Interviewer: The target is galectin-1 from Coprinopsis cinerea, and the site spans several strands and loops, including its C-terminal tail.

The target's sequence is: MLYHLFVNNQIKLQDDFKAEAVATIRSSVFNSKGGTTVFNFLSAGENILLHISIRPGENAIVFNSRTKGGAWGPEERVPYAGKFKGPNPSITVLDHGDRFQILFDNATAIYYTKRIKENAAAIAYSAENSLFSSPVTVDIHGLLPPLPPA

The starting minibinder, 74 residues long, is: DYEAEFRDFVRRALRRLREVVRRYGESSSKAKWLARLIRFFYNYKVQIGKKRGLAVERLPRAKELKRLIERVLQ

Backbone model:
Amino acid sequence: MLYHLFVNNQIKLQDDFKAEAVATIRSSVFNSKGGTTVFNFLSAGENILLHISIRPGENAIVFNSRTKGGAWGPEERVPYAGKFKGPNPSITVLDHGDRFQILFDNATAIYYTKRIKENAAAIAYSAENSLFSSPVTVDIHGLLPPLPPA
Amino acid sequence: DYEAEFRDFVRRALRRLREVVRRYGESSSKAKWLARLIRFFYNYKVQIGKKRGLAVERLPRAKELKRLIERVLQ
Repeated sequence: MLYHLFVNNQIKLQDDFKAEAVATIRSSVFNSKGGTTVFNFLSAGENILLHISIRPGENAIVFNSRTKGGAWGPEERVPYAGKFKGPNPSITVLDHGDRFQILFDNATAIYYTKRIKENAAAIAYSAENSLFSSPVTVDIHGLLPPLPPA
Repeated sequence: DYEAEFRDFVRRALRRLREVVRRYGESSSKAKWLARLIRFFYNYKVQIGKKRGLAVERLPRAKELKRLIERVLQ
């Protein structure tokens, strides 16, 4: 299923994002002077199941979760430097059921243990000066669903 | 039952990858993309099996799937 996700907007997923599924976020540009750029995977109740905050100014990519109206949990961090190398950056999220596997430019950066055991019903994109295009494309596939576009 | 879940995963993955290879060709970008996707889930499930004391990668259908993935990604 292909979606176009504009900065400071969200997409409602036709089918929940769940175990044995992959989401690939692709940008047509890489703005190397961009600031903090965020993607959130949200439950139907707007819990943030997976928060991905790409922070060039901190040389970090930060991962977290929270319930709607709740506090953030402990941060997990990886370095930002070297994660995006080409003019067409990608973020891939595989749902293994117990953990998300998160890839930047097709390289695994982290296995993130799920803290909120719900399926994602929406993906949100936020930035003041994005690293990426608006829109980004979001391709979502399960193991059995239709193939991604060429 | 973890082994039953893994056998089901392998059956579904083999069927899907063979269909894509037949329809689009073994060297197609579609076949290569699907093989990489299946490899990520396969490797993860093999790792979890090992942590549970199960050598699920030794199953005949699992070896079949691994060989097909390797052939497509070759």

How do they meet?

Designer: The binder's first helix lies along the target's tail, near Leu143, Leu144 and Leu147. Its second covers the target's Val22, Leu94 and Leu103. Every structure and outcome here reflects a prediction of the interface rather than a laboratory measurement.

Interviewer: What does Phe40 to Asn do, in the second helix?

Designer: The predicted effect is probably negative, so the start remains the current lead. Phenylalanine rests against the target's Leu94 and Leu103, while the smaller, polar asparagine reaches only Leu94.

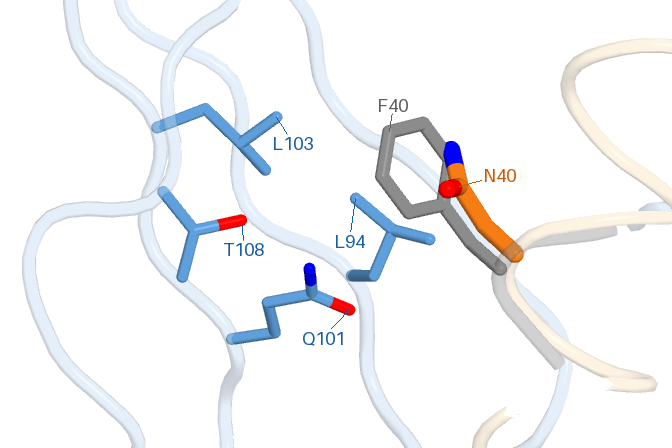
Phe40 to Asn, with the old side chain gray, the new one orange, and target residues, including Leu94 and Leu103, blue. Only one of the repeated predictions is pictured each time, with dashes for its possible hydrogen bonds; the description keeps to bonds found in a majority of the models.

Interviewer: And Phe40 to Gln with Lys51 to Glu, on the same helix?

Designer: The calculation has no preference. Gln40 loses the target's Leu103, while Glu51 turns a like-charge encounter with the target's Arg99 into a salt bridge. These effects may offset each other.

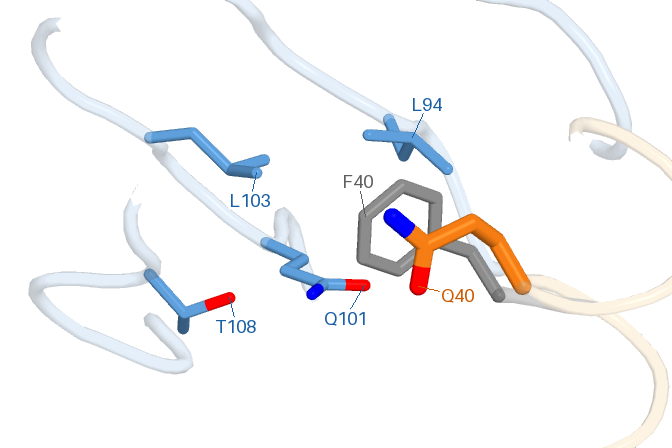
Phe40 to Gln, beside the target's Leu94 and Leu103.

Interviewer: What about Arg16 to Phe, in the first helix?

Designer: It performs about equally in silico. A hydrogen bond to the target's Pro145 backbone gives way to broader nonpolar contact along the tail, plausibly an even trade.

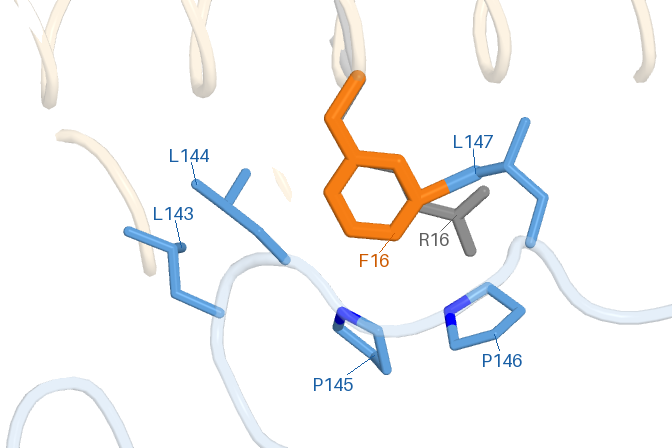
Arg16 to Phe, along target residues Leu143 to Leu147.

Interviewer: Ala13 to Val, on that helix?

Designer: This is expected to help, and the candidate becomes the current lead. Alanine only grazes the target's Leu143, whereas valine sits against it, suggesting that the extra methyl groups fill a hydrophobic gap.

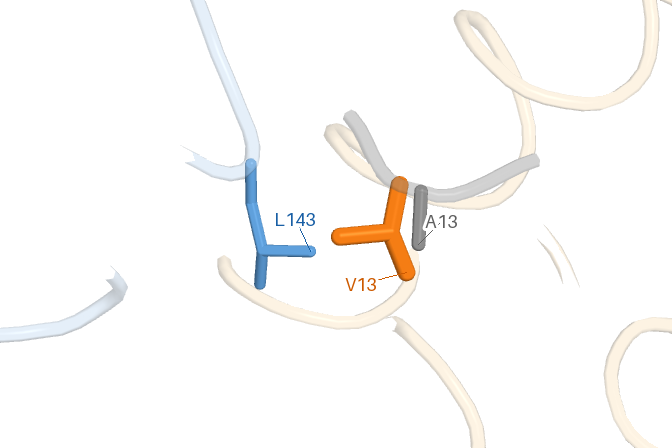
Ala13 to Val, beside the target's Leu143.

Interviewer: Arg16 to Leu together with Phe40 to Ile?

Designer: The predicted effect is neutral. Leu16 cannot keep arginine's hydrogen bond to the tail backbone, but meets the target's Leu143 and Leu147. Ile40 retains the target's Leu94 and loses Leu103.

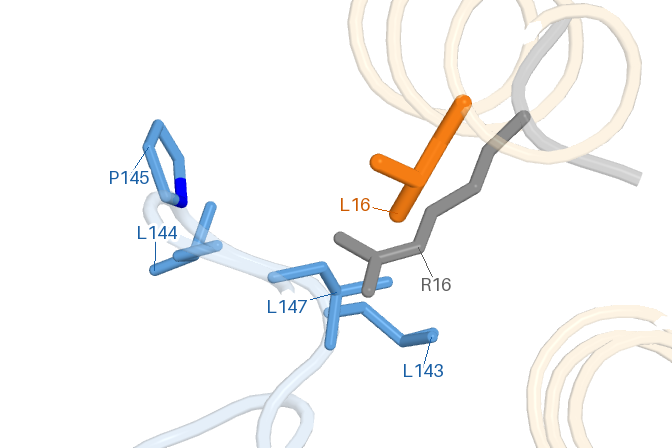
Arg16 to Leu, with the target's Leu143 and Leu147.

Interviewer: How does Lys45 to Arg fare, in the second helix?

Designer: It is expected to make little difference. Arginine forms a salt bridge with the target's Glu20, which lysine scarcely reaches, but the added pairing brings no evident advantage.

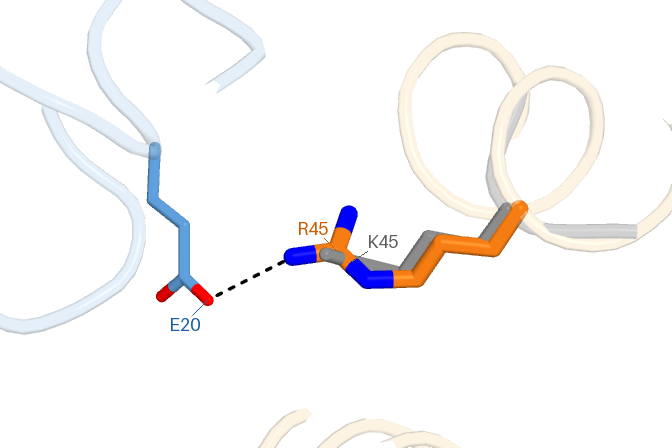
Lys45 to Arg, near the target's Glu20.

Interviewer: And Phe41 to Asn, a turn earlier?

Designer: The calculation strongly disfavors it. The ring nestles among the target's Glu20, Ala21, Leu94, His96 and Leu143, and asparagine keeps only Leu143. That likely leaves a hollow where strands and tail meet.

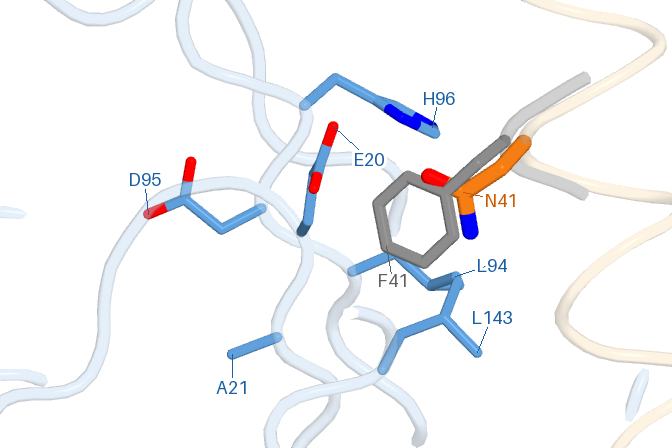
Phe41 to Asn, among the target's Glu20, Leu94, His96 and Leu143.

Interviewer: What about Phe40 to Ile alone?

Designer: It roughly matches the current lead in silico. Isoleucine loses the target's Leu103 and merely brushes Leu94, His96 and Gln101, so a ring seems dispensable here.

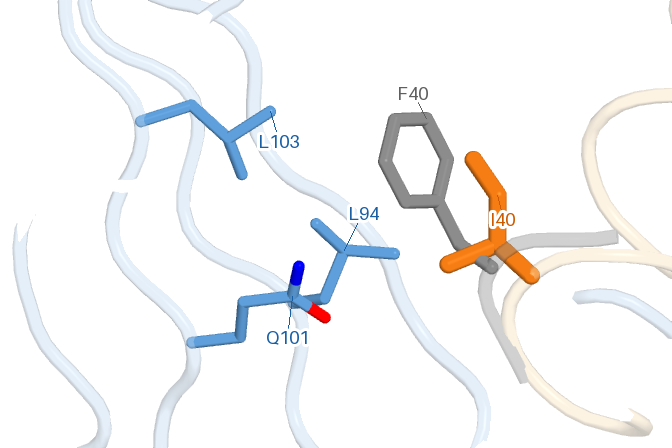
Phe40 to Ile, with the target's Leu94, Gln101 and Leu103.

Interviewer: Arg36 to Phe, also in the second helix?

Designer: The predicted effect is slightly positive, and it joins Val13 in the current lead. Arginine has no stable partner, while the ring leans on Asn106 in a target loop, perhaps covering a little more surface.

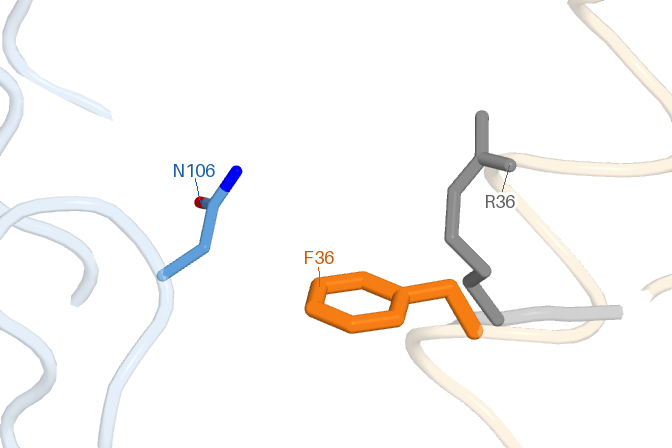
Arg36 to Phe, beside the target's Asn106.

Interviewer: Arg23 to Trp in the first helix, plus Phe41 to Gln?

Designer: This candidate underperforms by a wide margin in silico. Trp23 exchanges the target's Leu147 and Pro148 for Ala150. Gln41 hydrogen-bonds to the target's Glu20 backbone but loses Val22, Leu94 and His96. The asparagine result points toward position 41, though either change could contribute.

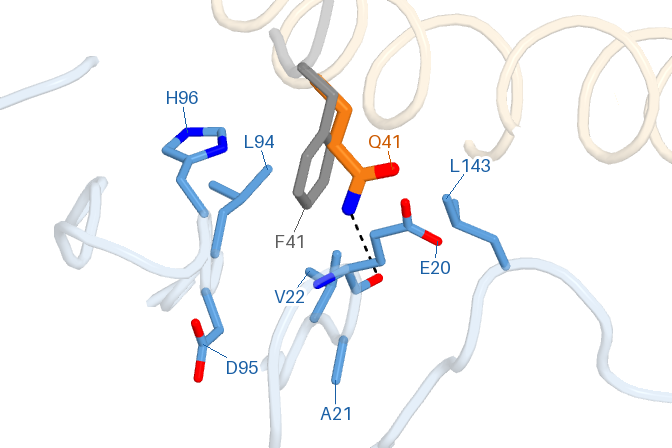
Phe41 to Gln, among the target's Glu20, Val22, Leu94 and His96.

Interviewer: What happens with Arg16 to Gln?

Designer: It is neither favored nor disfavored. Glutamine bonds to the target's backbone at Leu143 instead of Leu144 and Pro145, and still lies against Leu144. A positive charge appears unnecessary here.

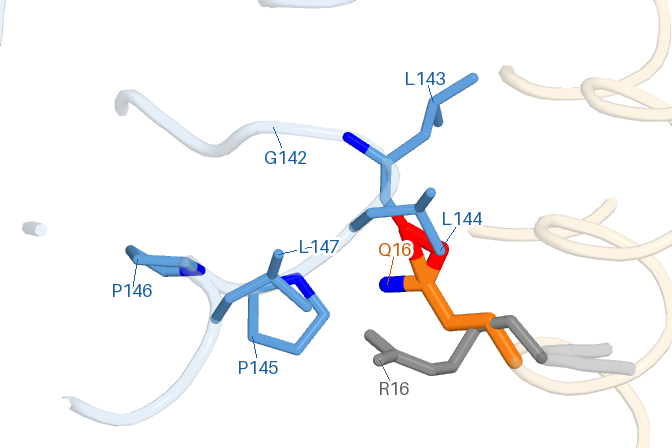
Arg16 to Gln, along target residues Gly142 to Leu147.

Interviewer: Phe9 to Arg, in the first helix?

Designer: That is expected to hurt. Arginine reaches the target's Leu144 and forms a salt bridge with Glu20, but abandons Leu143, and the binder's Arg12 loses its own bridge. Hydrophobic contact is apparently sacrificed just to swap charge partners.

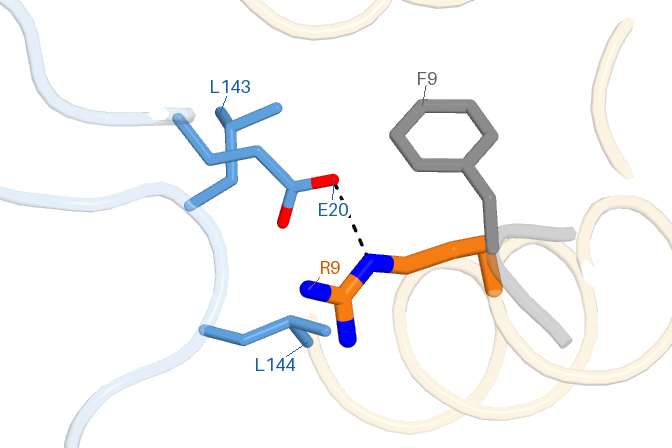
Phe9 to Arg, with the target's Glu20, Leu143 and Leu144.

Interviewer: And Phe41 to Trp?

Designer: The predicted effect is strongly negative. Tryptophan keeps phenylalanine's partners and adds a hydrogen bond to the target's His96, so its contacts don't explain this. The larger ring may crowd the site, since the binder's Phe9 loses the target's Leu143.

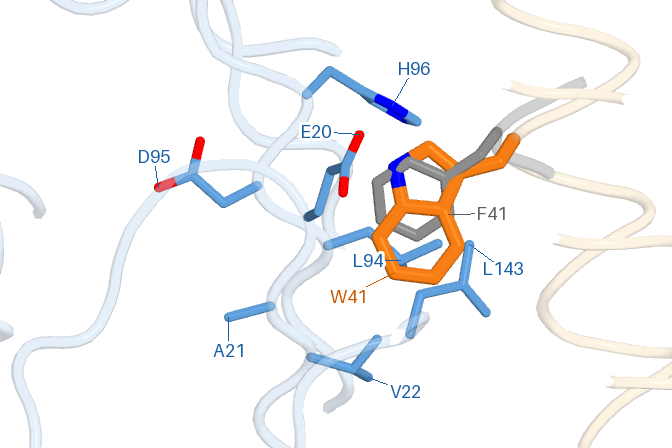
Phe41 to Trp, among the target's Val22, Leu94, His96 and Leu143.

Interviewer: Phe9 to Tyr, with Ile38 to Met in the second helix?

Designer: Little difference is expected. Tyr9 contacts the target's Leu144 in place of Leu143, and position 38 still only skims that Leu143. Keeping a ring against a tail leucine may suffice.

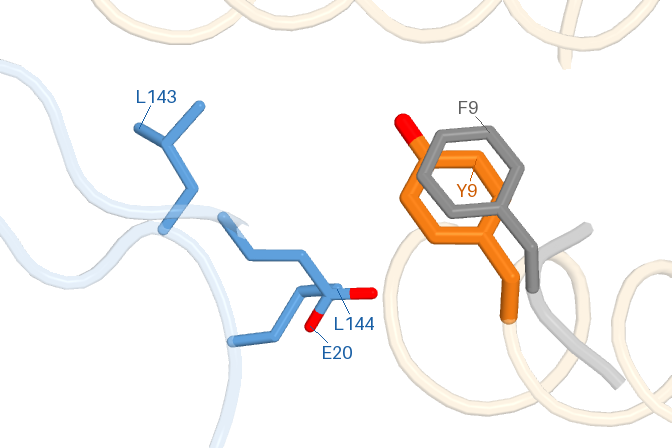
Phe9 to Tyr, near the target's Leu143 and Leu144.

Interviewer: Phe40 to Gln, with Ala55 to Gly in a binder loop?

Designer: This candidate outperforms the current lead in silico and replaces it. Gln40 stays against the target's Leu94 and hydrogen-bonds to Gln101, while the binder's Phe36 takes over contact with the target's Leu103. Position 55 has no lasting target contact either way, but glycine could alter the loop, so neither change earns sole credit.

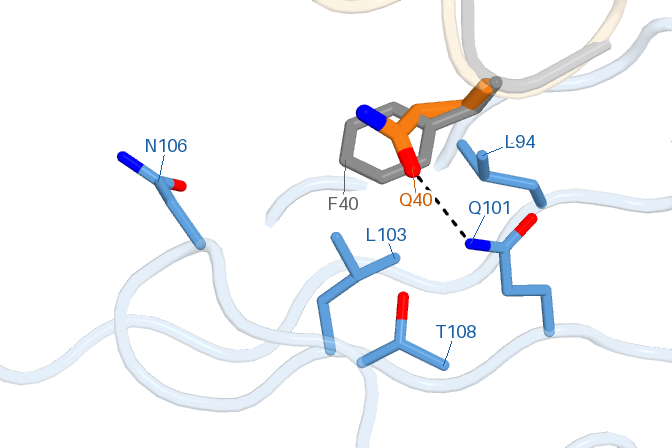
Phe40 to Gln, with the target's Leu94, Gln101 and Leu103.

Interviewer: How about Val20 to Met, in the first helix?

Designer: It is disfavored by the calculation. Both side chains only graze the target's Leu147. The cost may be indirect, as the binder's Arg23 loses its hold on the target's Leu147 and Pro148.

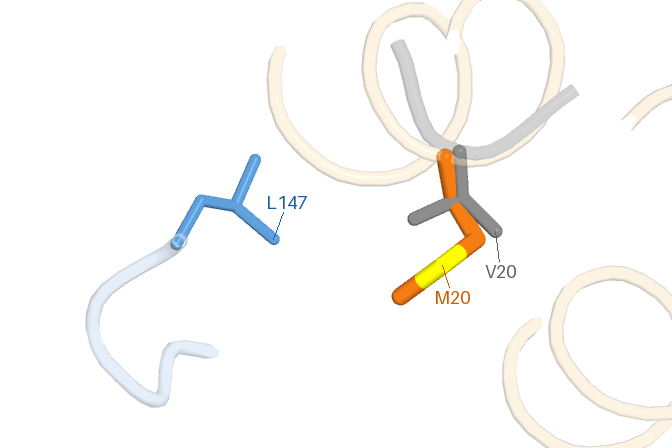
Val20 to Met, beside the target's Leu147.

Interviewer: Arg12 to Asp, on the same helix?

Designer: The predicted effect is about neutral. The salt bridge to the target's Glu20 disappears, and aspartate hardly reaches Leu144. The binder's Lys45 picks up that bridge, possibly compensating.

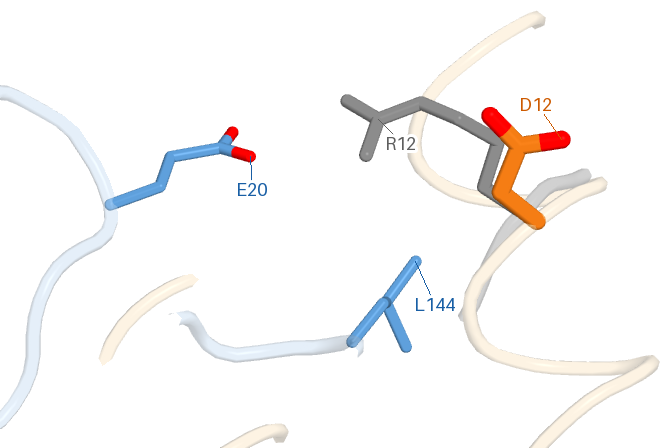
Arg12 to Asp, with the target's Glu20 and Leu144.

Interviewer: And Arg23 to Val?

Designer: It is expected to hurt slightly. Arginine stretches to the target's Leu147 and Ala150 and bonds to the Pro148 backbone. Valine holds none of these, presumably because it is too short.

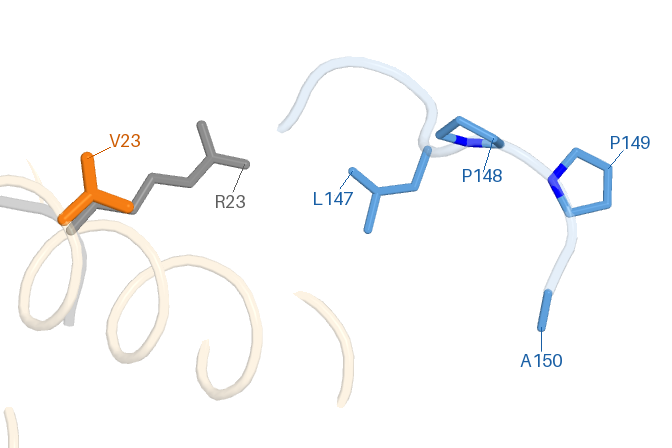
Arg23 to Val, along target residues Leu147 to Ala150.

Interviewer: Val13 to Ala with Gln40 to Asn?

Designer: The candidate comes out about level in silico, so the current lead stays. Ala13 touches the target's Leu144 as valine does, and Asn40 preserves both the contact with the target's Leu94 and the Gln101 hydrogen bond. Shorter side chains seem adequate in this setting.

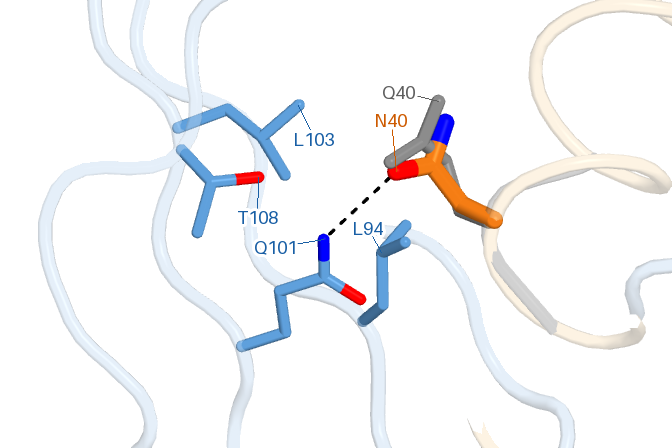
Gln40 to Asn, beside the target's Leu94 and Gln101.

Interviewer: Which design is best overall?

Designer: The one carrying Ala13 to Val, Arg36 to Phe, Phe40 to Gln and Ala55 to Gly. It far outperforms the start in silico, with a confidently predicted interface.

Its sequence is: DYEAEFRDFVRRVLRRLREVVRRYGESSSKAKWLAFLIRQFYNYKVQIGKKRGLGVERLPRAKELKRLIERVLQ

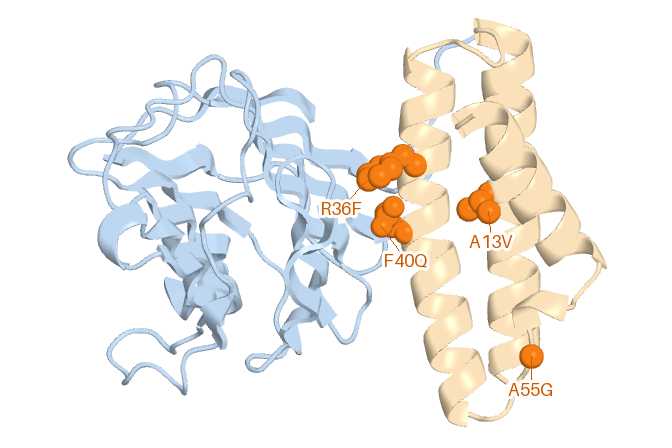
The whole final complex, with the target pale blue, the binder pale orange, and side chains that differ from the start as orange spheres.

Interviewer: So what does this target want from a binder?

Designer: Above all, the predictions favor phenylalanine at binder position 41, between the target's strands and tail. Along the tail, they favor an aromatic ring at binder position 9, valine over methionine at 20 and, mildly, arginine's reach at 23. Valine is preferred at 13, although that advantage may depend on its surroundings.

Across the strands, the favored design pairs the binder's Phe36 with an amide at 40 that bonds to the target's Gln101. The binder's Tyr44 meets the target's His96, Asp98, Arg99 and Tyr111, but no candidate tests its importance.

Binder positions 12, 16 and 45 tolerate the substitutions tried, and new salt bridges show no clear predicted benefit. The calculation argues most against a small polar side chain or a bulkier ring at 41, and also against trading the ring at 9 for arginine.